Substitutions in an antibody Fv against the TusD homolog of Aliivibrio fischeri

The target is a homolog of the sulfurtransferase TusD from Aliivibrio fischeri, possibly a single domain of it. The site considered here spans parts of two helices and the neighboring loops and strands, with a mix of charged side chains, hydrophobic ones and exposed backbone.

Target sequence: MSLVYGLVVNGPAYGSQASRKAFQFAEAVLAQGHSIKKVFFYQEGVLNASSLILPANDEVDITKQWQELALRHDIELETCVAAALRRGVIGEEEASQHQLKQHNLAVGFQQAGLGGLATALLKFDRVVQF

Starting Fv: VH: QVQLQESGPGLVKPSETLSLTCTVSGFSIIRSRWHWVRQAPGKGLEWLGVISKGQLPYYNTPFTSRLTISVDTSKNQFSLKLSSVTAADTAVYYCARFRQDEGDHWGQGTLVTVSS VL: EIVLTQSPDFQSVTPKEKVTITCRASQSVGKNLHWYQQKPDQSPKLLIKHASTLESGIPSRFSGSGSGTDFTLTINSLEAEDAATYYCQQRRYLPWTFGQGTKLEIK

All structures and outcomes below are computed, and none has been checked by experiment. Numbering is sequential along each chain, with no antibody scheme applied. Binder residues are labelled VH or VL, and unlabelled residues belong to the target. Each variant is compared with its parent, the best design so far. The starting Fv has no reliably predicted position on the target.

1. VH Gly54Leu + VL Lys31Tyr + VL Leu94Asp is as poor a predicted binder as the parent. Adding bulk to CDR-H2 and changing charges in CDR-L1 and CDR-L3 leaves the placement uncertain, so there are no contacts to interpret. The starting Fv remains the parent.

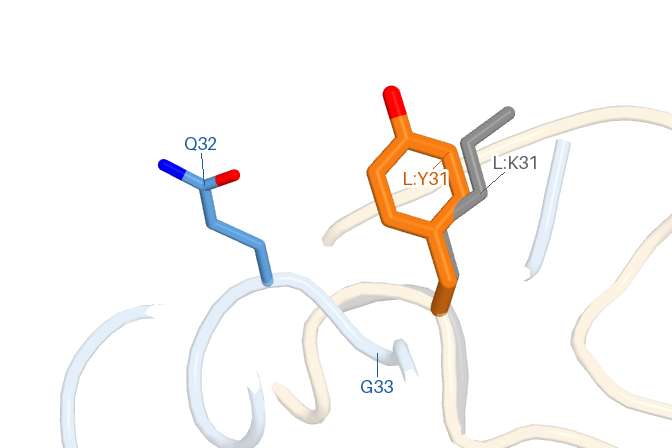
VL Lys31Tyr near target Gln32 and Gly33, with the old binder laid onto the new pose, the old side chain gray, the new one orange and target residues blue. These views use one predicted model apiece and draw its polar contacts as dashes; the text follows the consensus of the predictions, so the two can differ.

2. VH Arg33Lys + VH Tyr58Asp leaves predicted binding equally poor. The first substitution keeps a positive charge in CDR-H1, and the second trades a CDR-H2 ring for an acid. The Fv still has no convincing placement, and neither is kept.

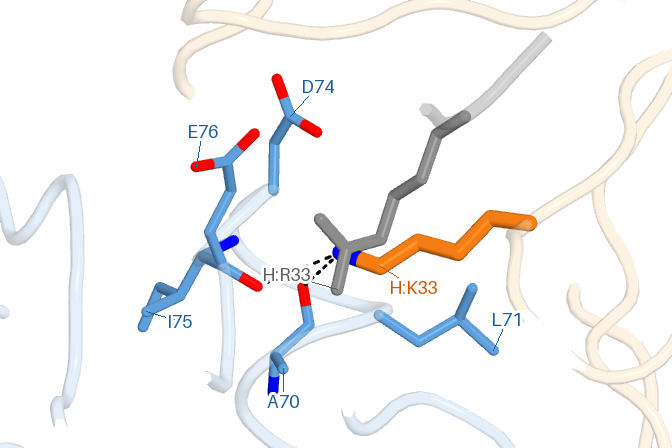
VH Arg33Lys with target Ala70, Leu71, Asp74, Ile75 and Glu76.

3. With VH Arg33Val + VL Lys31Asn + VL Trp96Ile, predicted binding is again no better. Three side chains shrink and two positive charges go, but no dependable binding mode emerges. The parent stays.

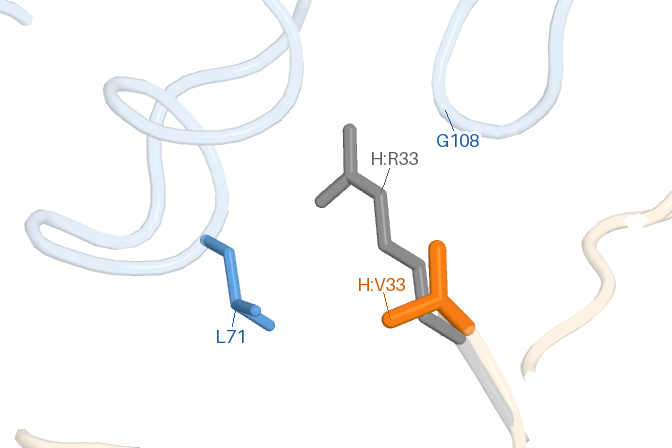
VH Arg33Val near target Leu71 and Gly108, with the old binder superposed on the new pose.

4. VH Gly54Asn + VH Gln55Gly is a far better predicted binder, and both substitutions are carried forward. The Fv now has a defined position, with VH Asn54 grazing the loop of Val107, Gly108 and Phe109, while VH Gly55 makes no lasting contact. Such light contacts hardly explain so large a gain. Glycine can adopt backbone angles that most residues cannot, so shifting it by one position may let CDR-H2 turn in a way that fits the target.

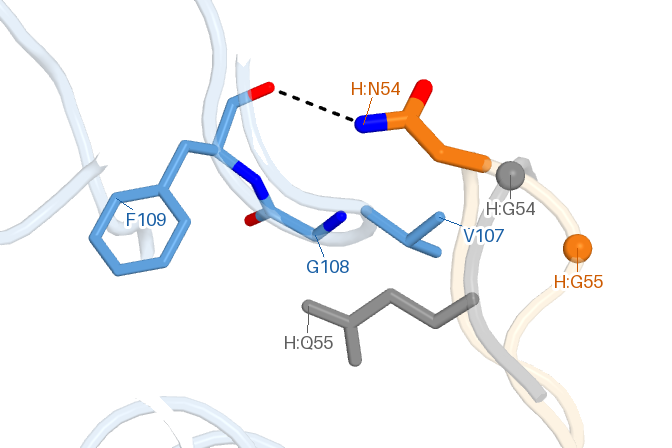
VH Gly54Asn + VH Gln55Gly beside target Val107, Gly108 and Phe109, with the old binder superposed on the new pose.

5. VH Arg33Phe + VH Gln100Lys + VL Trp96Phe is probably a poorer predicted binder and is dropped. VH Arg33 lies against Ala70, Leu71 and Asp74, forms a salt bridge with Asp74, and hydrogen bonds to the backbone of Ala70 and Ile75. Phenylalanine keeps only the packing. VH Lys100 exchanges the glutamine's bonds to the Ile36 and His73 backbone for bonds to Ser2 and the Gly33 backbone, while VL Phe96 still rests on Arg72. The salt bridge from VH Glu102 to Lys37 also goes, so lost polar contacts are a plausible cause.

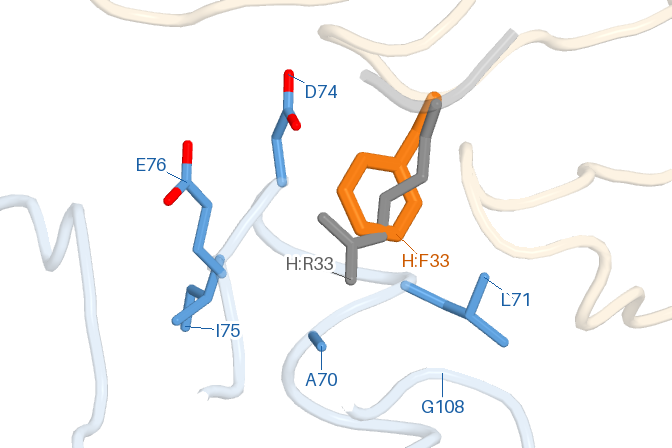
VH Arg33Phe with target Ala70, Leu71, Asp74, Ile75, Glu76 and Gly108.

6. VH Arg31Gly + VH Gln100Ser is predicted to be tolerated, without displacing the parent. VH Arg31 only brushes Glu76 and Gln110, so glycine gives up little. VH Ser100 loses the glutamine's hydrogen bonds to Ile36 and His73 and just reaches Ser35, which suggests that those bonds are dispensable.

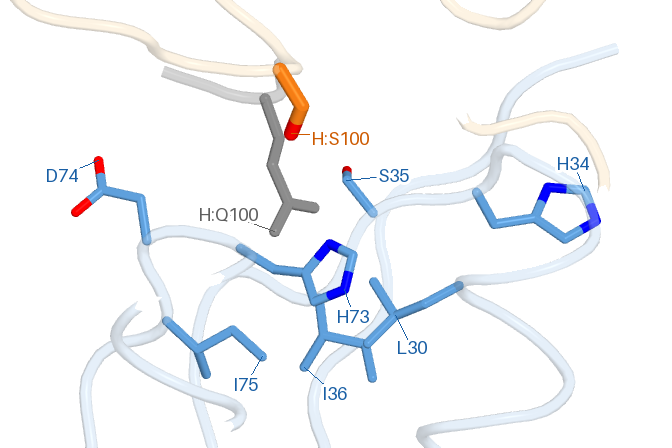
VH Gln100Ser among target residues including Ser35, Ile36 and His73.

7. VH Lys53His + VL Lys31Tyr + VL Trp96Tyr leaves predicted binding about level and is not kept. VH His53 packs against Gly108 and Gln110 in place of the lysine's salt bridge to Glu76. VH Arg99 picks up Glu76, while VH Arg33 loses its bridge to Asp74. VL Tyr31 preserves the contacts with Ala31 and Gln32, and VL Tyr96 replaces packing against Arg72 with a hydrogen bond to its backbone. The gains and losses may cancel.

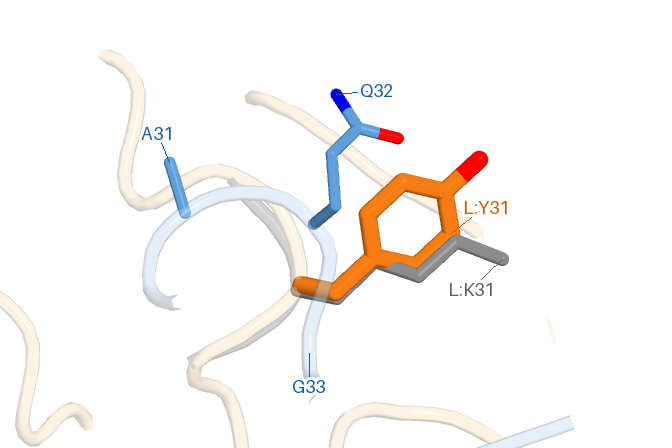
VL Lys31Tyr beside target Ala31, Gln32 and Gly33.

8. VL Gly30Ala + VL Lys31Leu makes little difference to predicted binding, so the parent stands. The added methyl of VL Ala30 firms up a faint contact with target Ala31. VL Leu31, like lysine, lies against Gln32 and forms a backbone-to-backbone hydrogen bond with Ala31. That bond needs no particular side chain, which may explain the tolerance here.

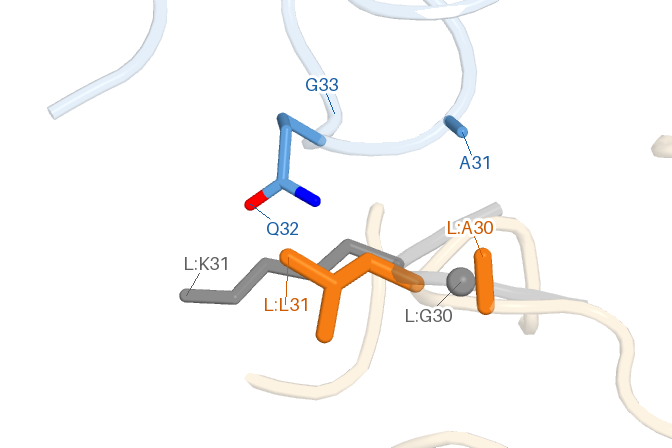
VL Gly30Ala + VL Lys31Leu with target Ala31, Gln32 and Gly33.

9. VH Arg31Gly + VH Asp101Ile is predicted to be advantageous and becomes the parent. VH Ile101 gives up the aspartate's salt bridge to Lys37 and packs against Val4 and Ser35. VH Gly31 has no steady partner, and VH Asn54 gains a backbone-to-backbone bond with Gly108. An exposed salt bridge often contributes little, so nonpolar packing could be the better trade. The neutral result with VH Arg31Gly in variant 6 points toward the isoleucine, although neither substitution is tested alone.

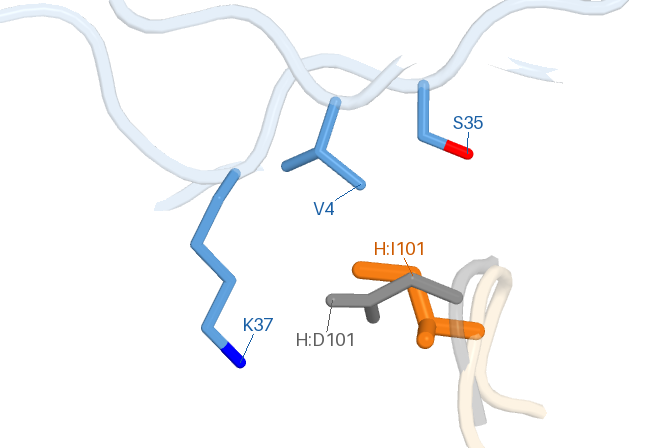
VH Asp101Ile with target Val4, Ser35 and Lys37.

10. With VH Arg33Tyr + VH Gly55Phe + VH Arg99Tyr, predicted binding is far weaker, and the set is discarded. The Fv can no longer be placed reliably. In the parent both arginines form salt bridges with Asp74, and VH Gly55 skims Val107 and Gly108. Removing both charged partners of Asp74, crowding the CDR-H2 turn, or the two together could be responsible.

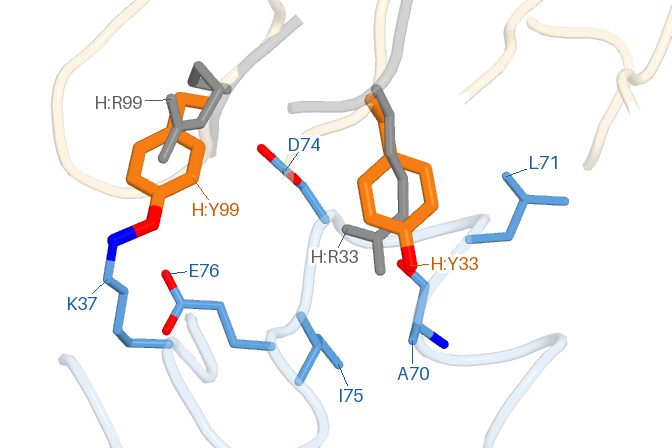
VH Arg33Tyr + VH Arg99Tyr with target Lys37, Ala70, Leu71, Asp74, Ile75 and Glu76.

11. VH Arg33Tyr + VL Gly30Ser + VL Lys31Gln is predicted to be severely damaging and is also dropped. VH Tyr33 retains the arginine's packing and its bond to the Ile75 backbone, but loses the Asp74 salt bridge and the bond to Ala70. VL Ser30 packs against Ala31, while VL Gln31 keeps the backbone bond and loses Gln32. Elsewhere, VL Arg92 pairs with Glu27 but approaches the like charge of Arg72. A ring at VH position 33 has now accompanied two large setbacks and one probable one, suggesting that it fits poorly beside Asp74.

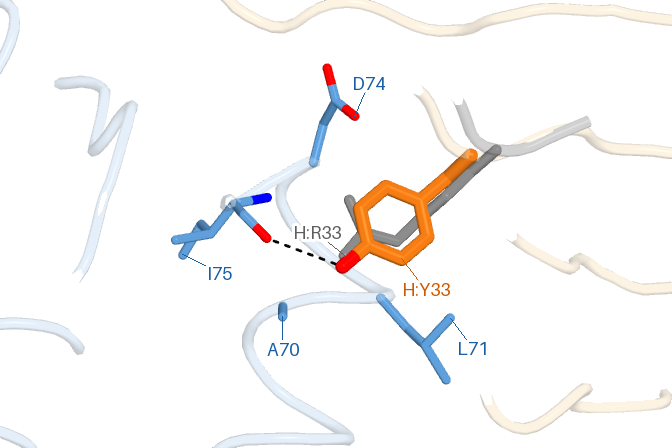
VH Arg33Tyr against target Ala70, Leu71, Asp74 and Ile75.

12. VH Arg33Thr + VH Lys53Tyr + VL Lys31Leu is a better predicted binder, and all three substitutions pass to the new parent. VH Thr33 packs against Leu71 and Asp74, and replaces the salt bridge with hydrogen bonds to Asp74 from both its hydroxyl and its backbone. A positive charge is therefore not essential here, and a compact donor may suit this acid well. VH Tyr53 grazes Gln110, where the parent's lysine has no steady contact, and VL Leu31 keeps the existing contacts. VH Leu56 also gains packing against Gln67, so the credit cannot go to one position.

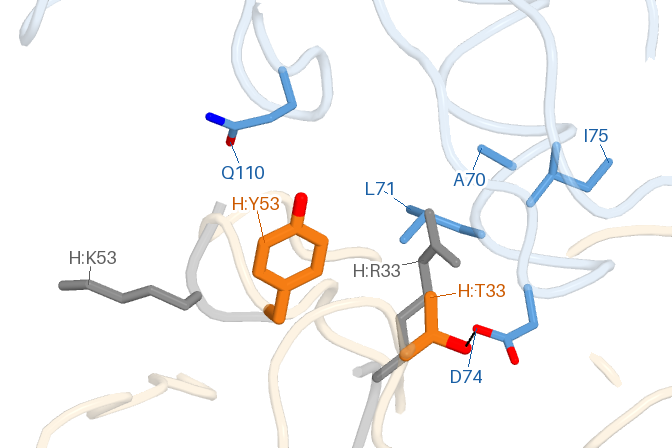
VH Arg33Thr + VH Lys53Tyr with target Ala70, Leu71, Asp74, Ile75 and Gln110.

13. For VH Gln100Ser + VL Trp96Phe, predicted binding is essentially unchanged, and the parent is retained. VH Ser100 swaps packing against Ser35 for glancing contacts with Gly33, His34 and Ser35. VL Phe96 sits more firmly on Arg72 than tryptophan does. As in variant 6, the longer glutamine seems unnecessary.

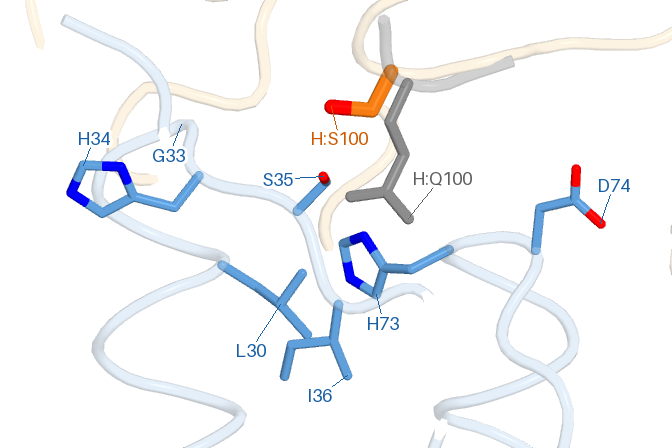
VH Gln100Ser among target residues including Gly33, His34 and Ser35.

14. VH Ser52Met + VL Arg91Ser is a far poorer predicted binder and is rejected. In the parent, VH Ser52 lightly contacts Leu71 and Gly108, as VL Arg91 does Arg72 and His73. The variant has no trustworthy placement at all, which those slight contacts do not explain. Methionine may be too large for the space, or the arginine may support the loop structure.

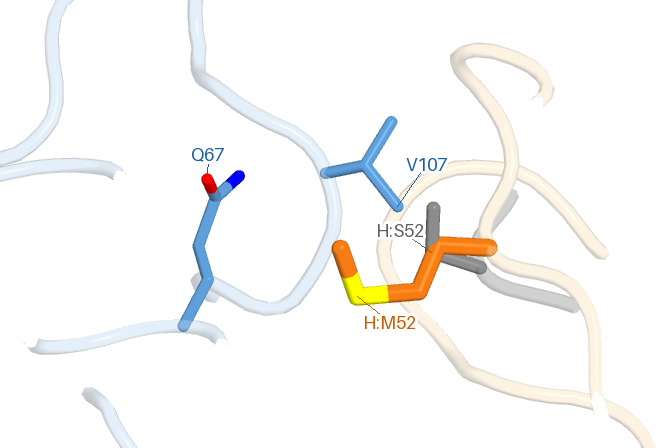
VH Ser52Met near target Gln67 and Val107, with the old binder superposed on the new pose.

15. VH Tyr58Lys + VL Trp96Phe makes predicted binding much weaker, so neither substitution is kept. VH Tyr58 brushes Glu68 and Leu71, whereas lysine packs against Leu71, and VL Phe96 again settles on Arg72. However, VH Thr33 loses its side-chain bond to Asp74 and VH Leu56 comes off Leu71 and Gly108. New bonds from VH Ser32 to Asp74 and VH Tyr53 to Gln110 apparently fail to compensate. Since VL Trp96Phe is tolerated in variant 13, the lysine is the likelier cause, perhaps by shifting its neighbors.

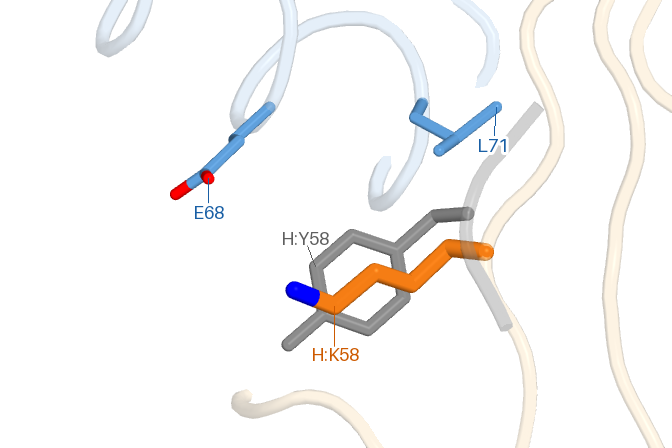
VH Tyr58Lys beside target Glu68 and Leu71.

The best design overall is variant 12, a far better predicted binder than the start, with a confidently modelled interface. It carries VH Arg31Gly + VH Arg33Thr + VH Lys53Tyr + VH Gly54Asn + VH Gln55Gly + VH Asp101Ile + VL Lys31Leu.

Final Fv: VH: QVQLQESGPGLVKPSETLSLTCTVSGFSIIGSTWHWVRQAPGKGLEWLGVISYNGLPYYNTPFTSRLTISVDTSKNQFSLKLSSVTAADTAVYYCARFRQIEGDHWGQGTLVTVSS VL: EIVLTQSPDFQSVTPKEKVTITCRASQSVGLNLHWYQQKPDQSPKLLIKHASTLESGIPSRFSGSGSGTDFTLTINSLEAEDAATYYCQQRRYLPWTFGQGTKLEIK

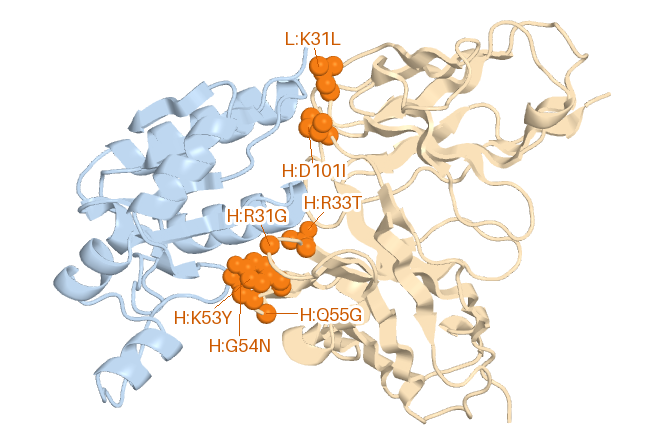
The final complex, with the target pale blue, the binder pale orange and side chains that differ from the start as orange spheres.

The predictions favor a binder that gives target Asp74 polar partners and covers nearby Leu71 with aliphatic side chains. VH Thr33 and VH Arg99 serve the acid, while VH Val50 and VH Leu56 cover the leucine. Beside the Gly108 loop, the favored pair is VH Asn54 followed by VH Gly55. In CDR-H3, nonpolar VH Ile101 lies against Ser35 and acidic VH Glu102 pairs with Lys37. On the light chain, VL Leu31, VL Asn32 and VL Arg92 make hydrogen bonds involving backbone atoms with Ala31, Leu30 and Arg72, respectively.

There appears to be latitude for lysine, tyrosine or leucine at VL 31, different aromatics at VL 96, and glutamine or serine at VH 100. The predictions argue against aromatic rings at VH 33 and, less directly, against rings at VH 55 and VH 99, methionine at VH 52, lysine at VH 58 and serine at VL 91. All of these preferences are inferred from substitutions made in combination.